The target is a DUF5615 domain-containing protein.

Target sequence: MRILLDEDIPIRFRLHFQKEVNVETVEYRGWKGLKNGALLYAAQEHFDVLVTMDNNIPDQQPLQRFKLSVVILRAPSKRLEDLLKLMPELESILSGLQVGQAVRIYPPE

Starting minibinder: QDEEREYLRELLREERRNNREFPELMRRLAAAGRGDYDDMTPEDQATFRAFIARGFRLREERLARQ

This is the structural model for those sequences.
Amino acid sequence: MRILLDEDIPIRFRLHFQKEVNVETVEYRGWKGLKNGALLYAAQEHFDVLVTMDNNIPDQQPLQRFKLSVVILRAPSKRLEDLLKLMPELESILSGLQVGQAVRIYPPE
Amino acid sequence: QDEEREYLRELLREERRNNREFPELMRRLAAAGRGDYDDMTPEDQATFRAFIARGFRLREERLARQ
């Protein structure tokens, strides 16, 4: 499974995946600043999942057109420690993601 | 091997060039208000796709030799 982390995700988030997955960042690919449609077009042939904090993507893009899934992290901040609280659920849903699906993950109570 | 090392150096040079040139294209398109894929001209869409494909090809080739 090939995962792309959007530019709003701290780079070090990549290092915390427990599952055997291939994780890359938008920064590594030189894709920082791409509009959502351009990002999805760039990612869809080479990645299975886009992980982002941008809650607007499912409303702005017809995700059924694209060959990947989008996971939206609804953390209280962009700080690594807040995002890491979402990692257990993120990893738990990876195997069940459907192509063109958008899934939102919220902080545990 | 010397030939293998030279090939890897060339792949790295090409990868660095690609990583330098693609952001320049995207900044130009964004400044013109055509930074999203559907707003690009057909020529710019083709160039965009070529940069994406080249980046992945170069990386995959480099990793396959490690």
């Amino acid at each position: 499974m090939r995962i792309l982390l959007d530019e709003d995700i701290p780079i070090r988030f990549r290092l915390h995946f427990q599952k055997e997955v291939n994780v890359e960042t938008v920064e590594y690919r030189g894709w920082k600043g791409l509009k959502n449609g351009a990002l999805l077009y760039a990612a869809q042939e080479h990645f299975d999942v886009l992980v982002t904090m941008d809650n607007n993507i499912p409303d702005q893009q017809p995700l059924q057109r694209f060959k990947l899934s989008v996971v939206i992290l609804r953390a209280p901040s962009k700080r690594l420690e807040d995002l890491l609280k979402l990692m257990p659920e993120l990893e738990s849903i990876l195997s069940g993601l459907q192509v063109g699906q958008a899934v939102r993950i919220y902080p545990p109570e | 091997q010397d030939e293998e090392r030279e090939y890897l150096r060339e792949l790295l040079r090409e990868e660095r060039r690609n990583n330098r040139e693609f952001p320049e294209l995207m900044r130009r398109l964004a400044a013109a208000g055509r930074g999203d894929y559907d707003d690009m001209t057909p020529e710019d869409q083709a160039t965009f796709r070529a940069f994406i494909a080249r980046g992945f090809r170069l990386r995959e080739e480099r990793l396959a030799r490690q």

All structures and binding effects described here are inferred by computation, not observed in experiments.

## Variant 1

Mutating binder phenylalanine 56 to histidine is predicted to boost binding. In the second helix, Phe56 lies against target Arg29, Trp31, His46 and Phe47. Histidine keeps only the His46 packing but hydrogen bonds to Arg29 and His46, suggesting that this site rewards a polar ring. This variant becomes the baseline.

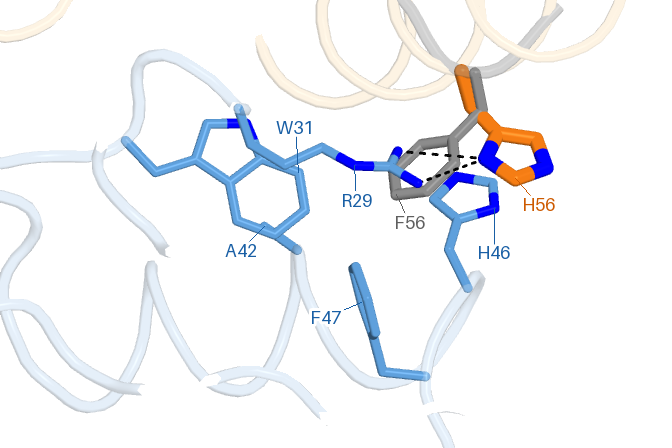
Phenylalanine 56 (gray) to histidine (orange), with target residues including Arg29 and His46 in blue. Dashes in these pictures mark polar contacts in a single prediction; some don't hold up in repeat predictions, and the text doesn't count them.

## Variant 2

Proline 23 to glutamine and tyrosine 37 to phenylalanine together come out ahead in the prediction. Position 23, in the first helix, only grazes target Gly30 before and after. Loop residue 37 loses its hydrogen bond to target Tyr41 but still rests against it. Elsewhere, binder Arg59 gains contact with target Arg29, and binder Asp36 stops packing against target Gly37. Removing a helical proline may help, but neither mutation can be credited alone. Both join the baseline.

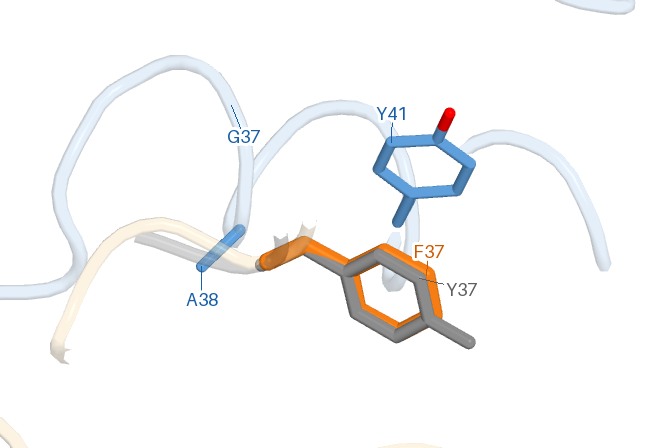
Tyrosine 37 to phenylalanine, with target Gly37, Ala38 and Tyr41.

## Variant 3

For phenylalanine 22 to asparagine with phenylalanine 48 to glutamine, the predicted effect is strongly negative. Phe22, in the first helix, covers target Trp31 and Leu34, while Phe48, in the second, covers target Ala38, Tyr41 and Ala42. The variant cannot be placed reliably, plausibly because amides suit this hydrophobic surface poorly. The individual effects are unresolved, and both phenylalanines stay.

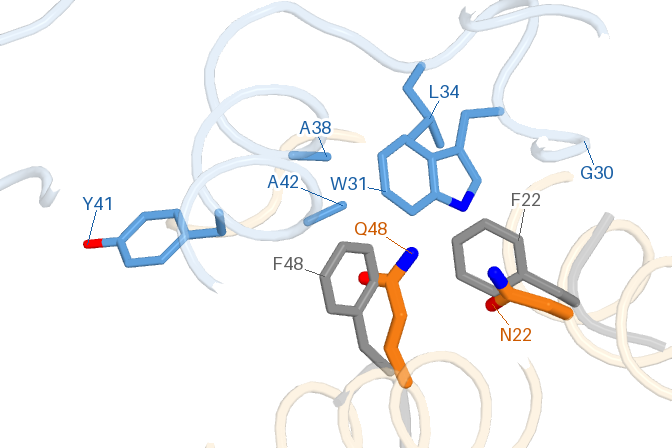
Phenylalanine 22 to asparagine and phenylalanine 48 to glutamine, overlaid on the baseline pose, with target Trp31, Leu34, Ala38 and Ala42.

## Variant 4

Histidine 56 to leucine is predicted to diminish binding sharply. Leucine still touches target His46 but cannot hydrogen bond to target Arg29. That loss appears to outweigh new contacts from binder Ile52 to target Glu45 and His46, and the baseline stands.

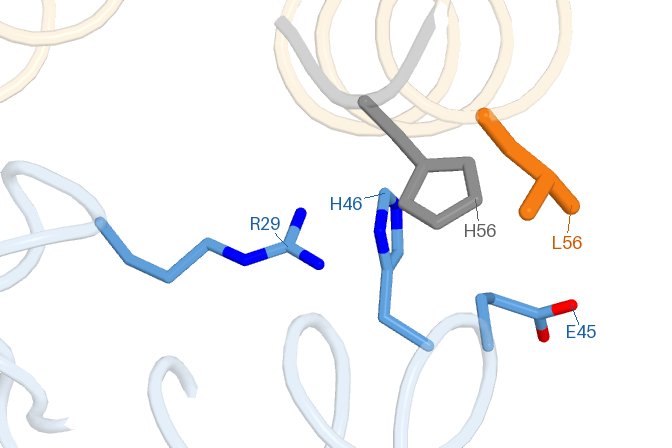
Histidine 56 to leucine, with target Arg29, Glu45 and His46.

## Variant 5

Histidine 56 to tryptophan comes out far behind in the prediction. The larger ring spreads over target Arg2, Arg29, His46 and Phe47, yet lacks the hydrogen bond to Arg29. As with phenylalanine, broad contact seems a poor substitute for polar pairing. His56 remains.

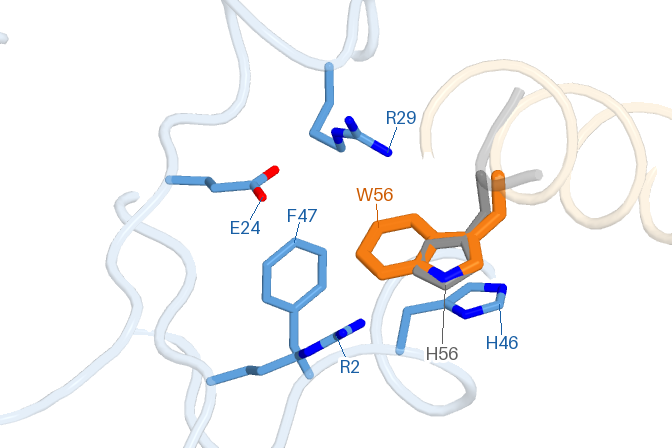
Histidine 56 to tryptophan, with target Arg2, Arg29, His46 and Phe47.

## Variant 6

Arginine 49 to serine is predicted to be neutral. Neither side chain engages the target consistently from this second-helix position. Binder Arg59 and Arg62 gain hydrogen bonds to target Tyr28 without evident benefit, and the mutation is not kept.

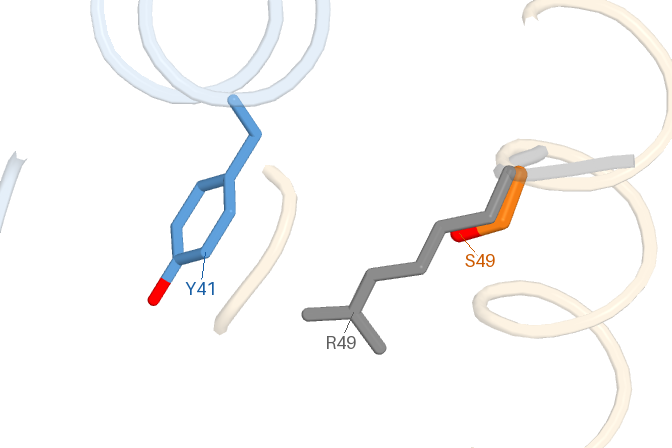
Arginine 49 to serine, with target Tyr41.

## Variant 7

Isoleucine 52 to lysine is predicted to be highly deleterious. Ile52, in the second helix, nestles against target Trp31 and Ala42, whereas the variant has no dependable bound arrangement. Burying a charge on this nonpolar patch is probably costly, and the baseline is unchanged.

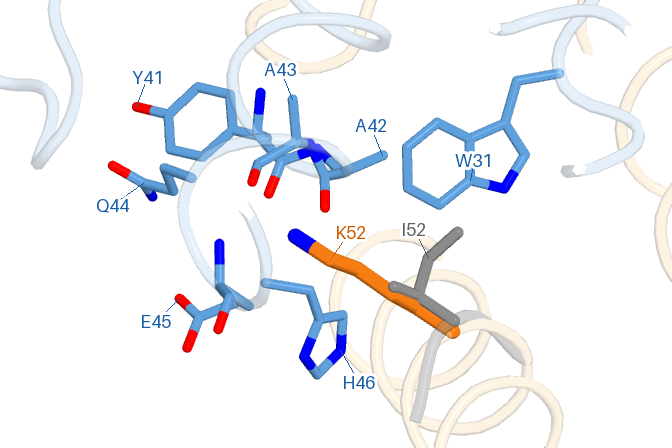
Isoleucine 52 to lysine, overlaid on the baseline pose, with target Trp31 and Ala42.

## Variant 8

For glutamate 60 to aspartate, the predicted effect is negative. Neither residue makes lasting contact with the target, so the interface offers no explanation. Aspartate's lower helix propensity may unsettle the second helix. Glu60 is retained.

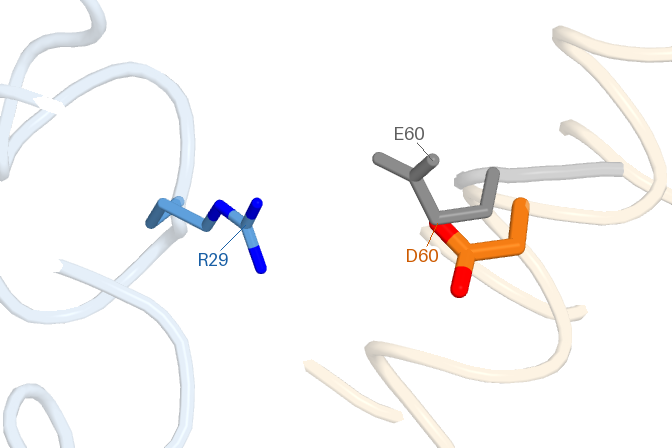
Glutamate 60 to aspartate, with target Arg29.

## Variant 9

Isoleucine 52 to threonine is predicted to diminish binding. Threonine still reaches target Trp31 but loses Ala42. Although branched like isoleucine, it is smaller and carries a hydroxyl that may suit the patch poorly. The mutation is dropped.

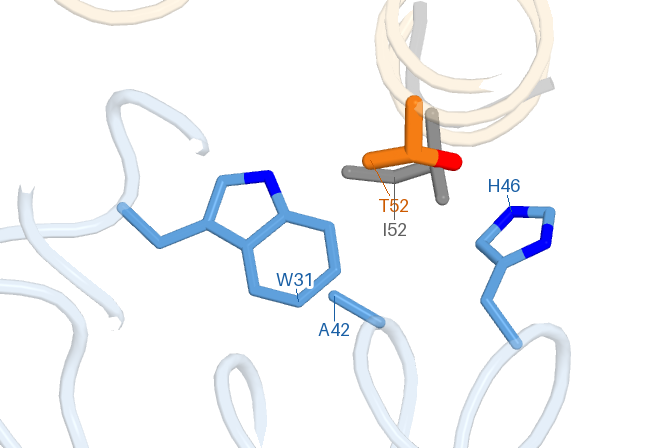
Isoleucine 52 to threonine, with target Trp31, Ala42 and His46.

## Variant 10

Phenylalanine 37 to lysine has a strongly negative predicted effect. The baseline's ring leans on target Tyr41, but with lysine the binder's placement becomes uncertain. A flexible, charged chain presumably cannot replace that aromatic packing, and Phe37 stays.

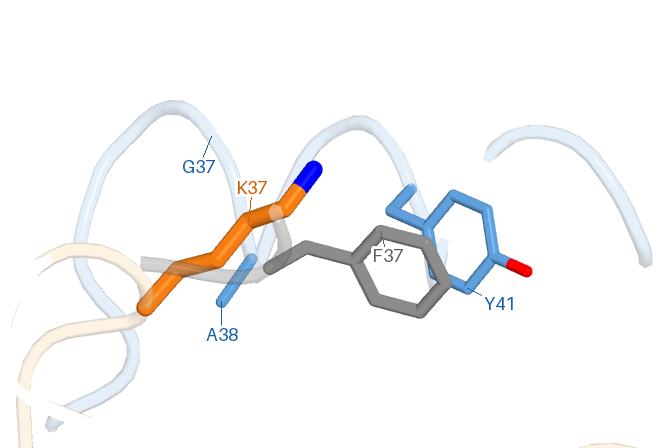
Phenylalanine 37 to lysine, with target Gly37, Ala38 and Tyr41.

## Variant 11

Phenylalanine 48 to tyrosine is predicted to diminish binding greatly. Phe48 fits against target Ala38, Tyr41 and Ala42, and adding just a hydroxyl leaves no trustworthy model of the complex. The site may lack room or a partner for a polar group. The baseline holds.

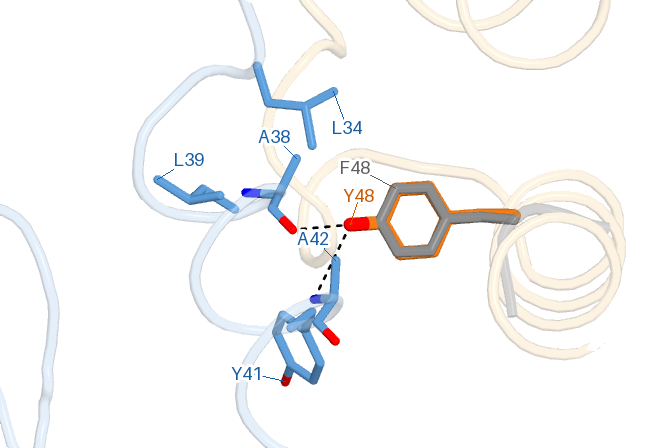
Phenylalanine 48 to tyrosine, with target Leu34, Ala38, Tyr41 and Ala42.

## Variant 12

Phenylalanine 37 to methionine comes out behind in the prediction. Methionine preserves contact with target Tyr41, which binder Arg49 now also touches and hydrogen bonds. A nonpolar chain thus seems better tolerated than lysine, though less suitable than a flat ring. Phenylalanine is kept.

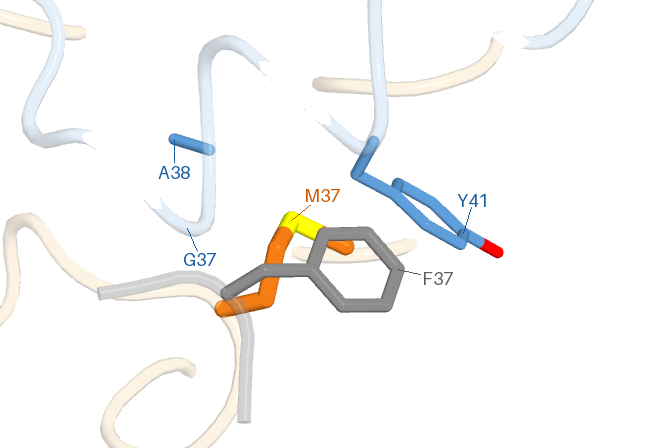
Phenylalanine 37 to methionine, with target Gly37, Ala38 and Tyr41.

## Variant 13

Isoleucine 52 to valine comes out about level in the prediction. Valine gives up target Trp31 but holds Ala42. Since it is similar in size to threonine, nonpolar character or the Ala42 contact may matter more than length. The baseline keeps isoleucine.

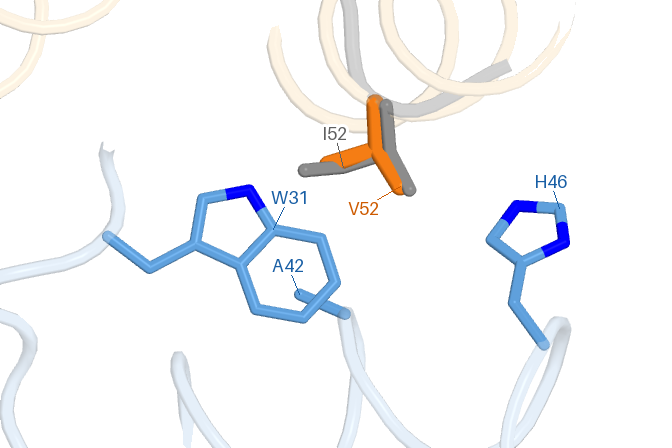
Isoleucine 52 to valine, with target Trp31, Ala42 and His46.

## Variant 14

Isoleucine 52 to phenylalanine is predicted to be severely deleterious. Isoleucine's fit against target Trp31 and Ala42 gives way to an unresolved binding mode. Hydrophobicity alone appears insufficient, as the ring is probably too bulky. The mutation is discarded.

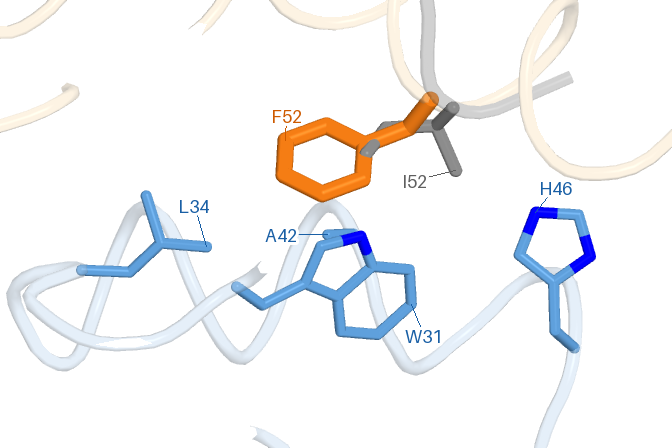
Isoleucine 52 to phenylalanine, with target Trp31, Leu34 and Ala42.

## Variant 15

For aspartate 38 to tyrosine, the predicted effect is neutral. This loop residue trades a hydrogen bond to target Tyr41 for packing against target Tyr41, Arg65 and Phe66. Binder Gln23, Asp36 and Arg49 also gain contacts. These gains may merely offset the lost bond, and Asp38 remains.

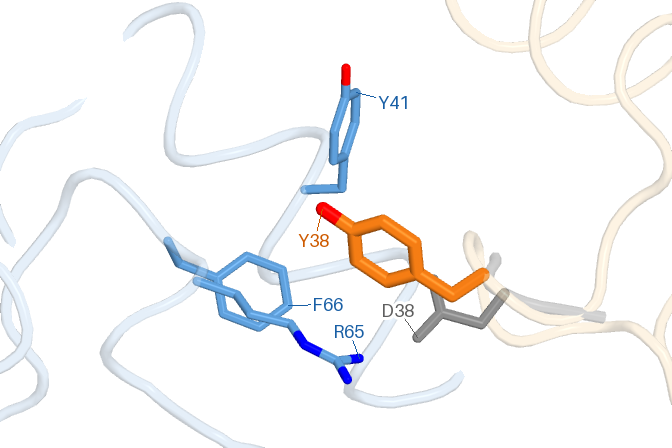
Aspartate 38 to tyrosine, with target Tyr41, Arg65 and Phe66.

## Variant 16

Glutamine 23 to glutamate with phenylalanine 48 to arginine comes out far behind in the prediction. In the baseline, Gln23 only brushes target Gly30, while Phe48 sits against target Ala38, Tyr41 and Ala42. No reliable complex emerges for the variant. Charge at position 48 is a plausible cause, though neither mutation is tested alone. Neither is kept.

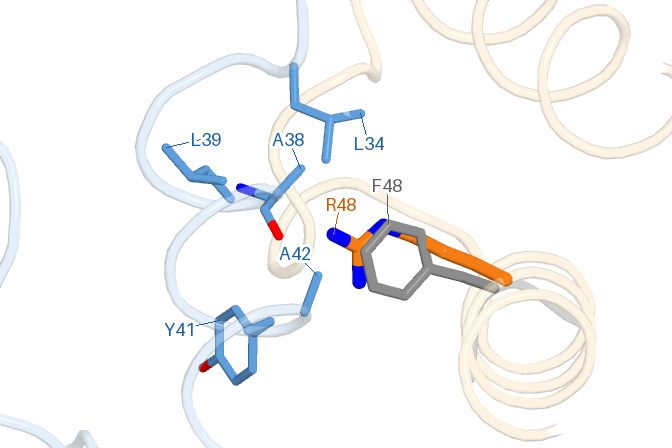
Phenylalanine 48 to arginine, overlaid on the baseline pose, with target Ala38, Tyr41 and Ala42.

## Variant 17

Methionine 26 to tyrosine is predicted to be beneficial. In the first helix, Met26 contacts target Leu34. Tyrosine retains this contact, reaches target Ala38 and hydrogen bonds to the backbone of target Lys35, so both its ring and its hydroxyl seem useful. Binder Gln23 gains a hydrogen bond to the target's Lys32 backbone, while binder Asp36 loses its packing against Lys35. The mutation joins the baseline.

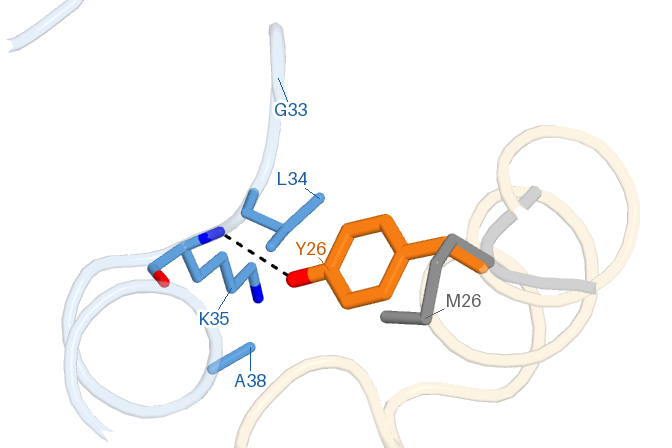
Methionine 26 to tyrosine, with target Leu34, Lys35 and Ala38.

## The resulting design

The best design carries Gln23, Tyr26, Phe37 and His56, and comes out far ahead of the start in the prediction.

Final sequence: QDEEREYLRELLREERRNNREFQELYRRLAAAGRGDFDDMTPEDQATFRAFIARGHRLREERLARQ

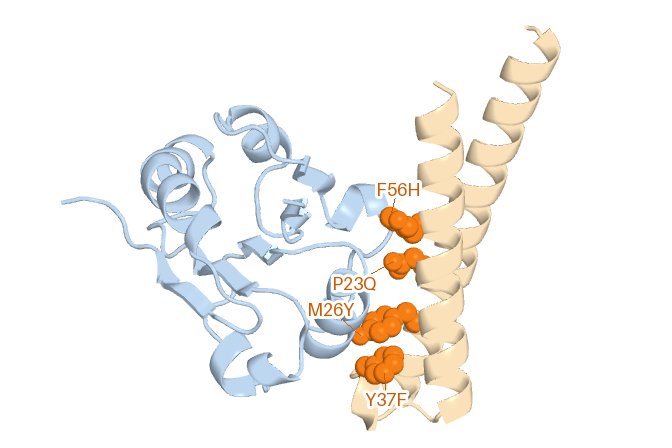
The final complex, with the target pale blue, the binder pale orange and the side chains that differ from the start as orange spheres.

The predictions favor a hydrophobic center, with binder Phe22, Phe48 and Ile52 covering target Trp31, Leu34, Ala38 and Ala42. Position 48 prefers phenylalanine even to tyrosine, and position 52 prefers a compact, nonpolar branched chain, isoleucine or valine. In the binder's loop, an aromatic ring at position 37 best suits target Tyr41.

Around this center, the predictions favor side chains that both pack and hydrogen bond: Tyr26 reaching the target's Lys35 backbone, and His56 pairing with target Arg29. The final model also links binder Gln23 to the backbone of target Gly30 and Lys32, binder Arg62 to target Tyr28, and binder Arg59 to target Glu24 through a salt bridge, though their separate contributions are untested.

The changes to avoid, by these predictions, are charged or polar groups in the hydrophobic center, extra bulk at 52, flexible chains at 37, hydrophobic replacements at 56 and aspartate at 60.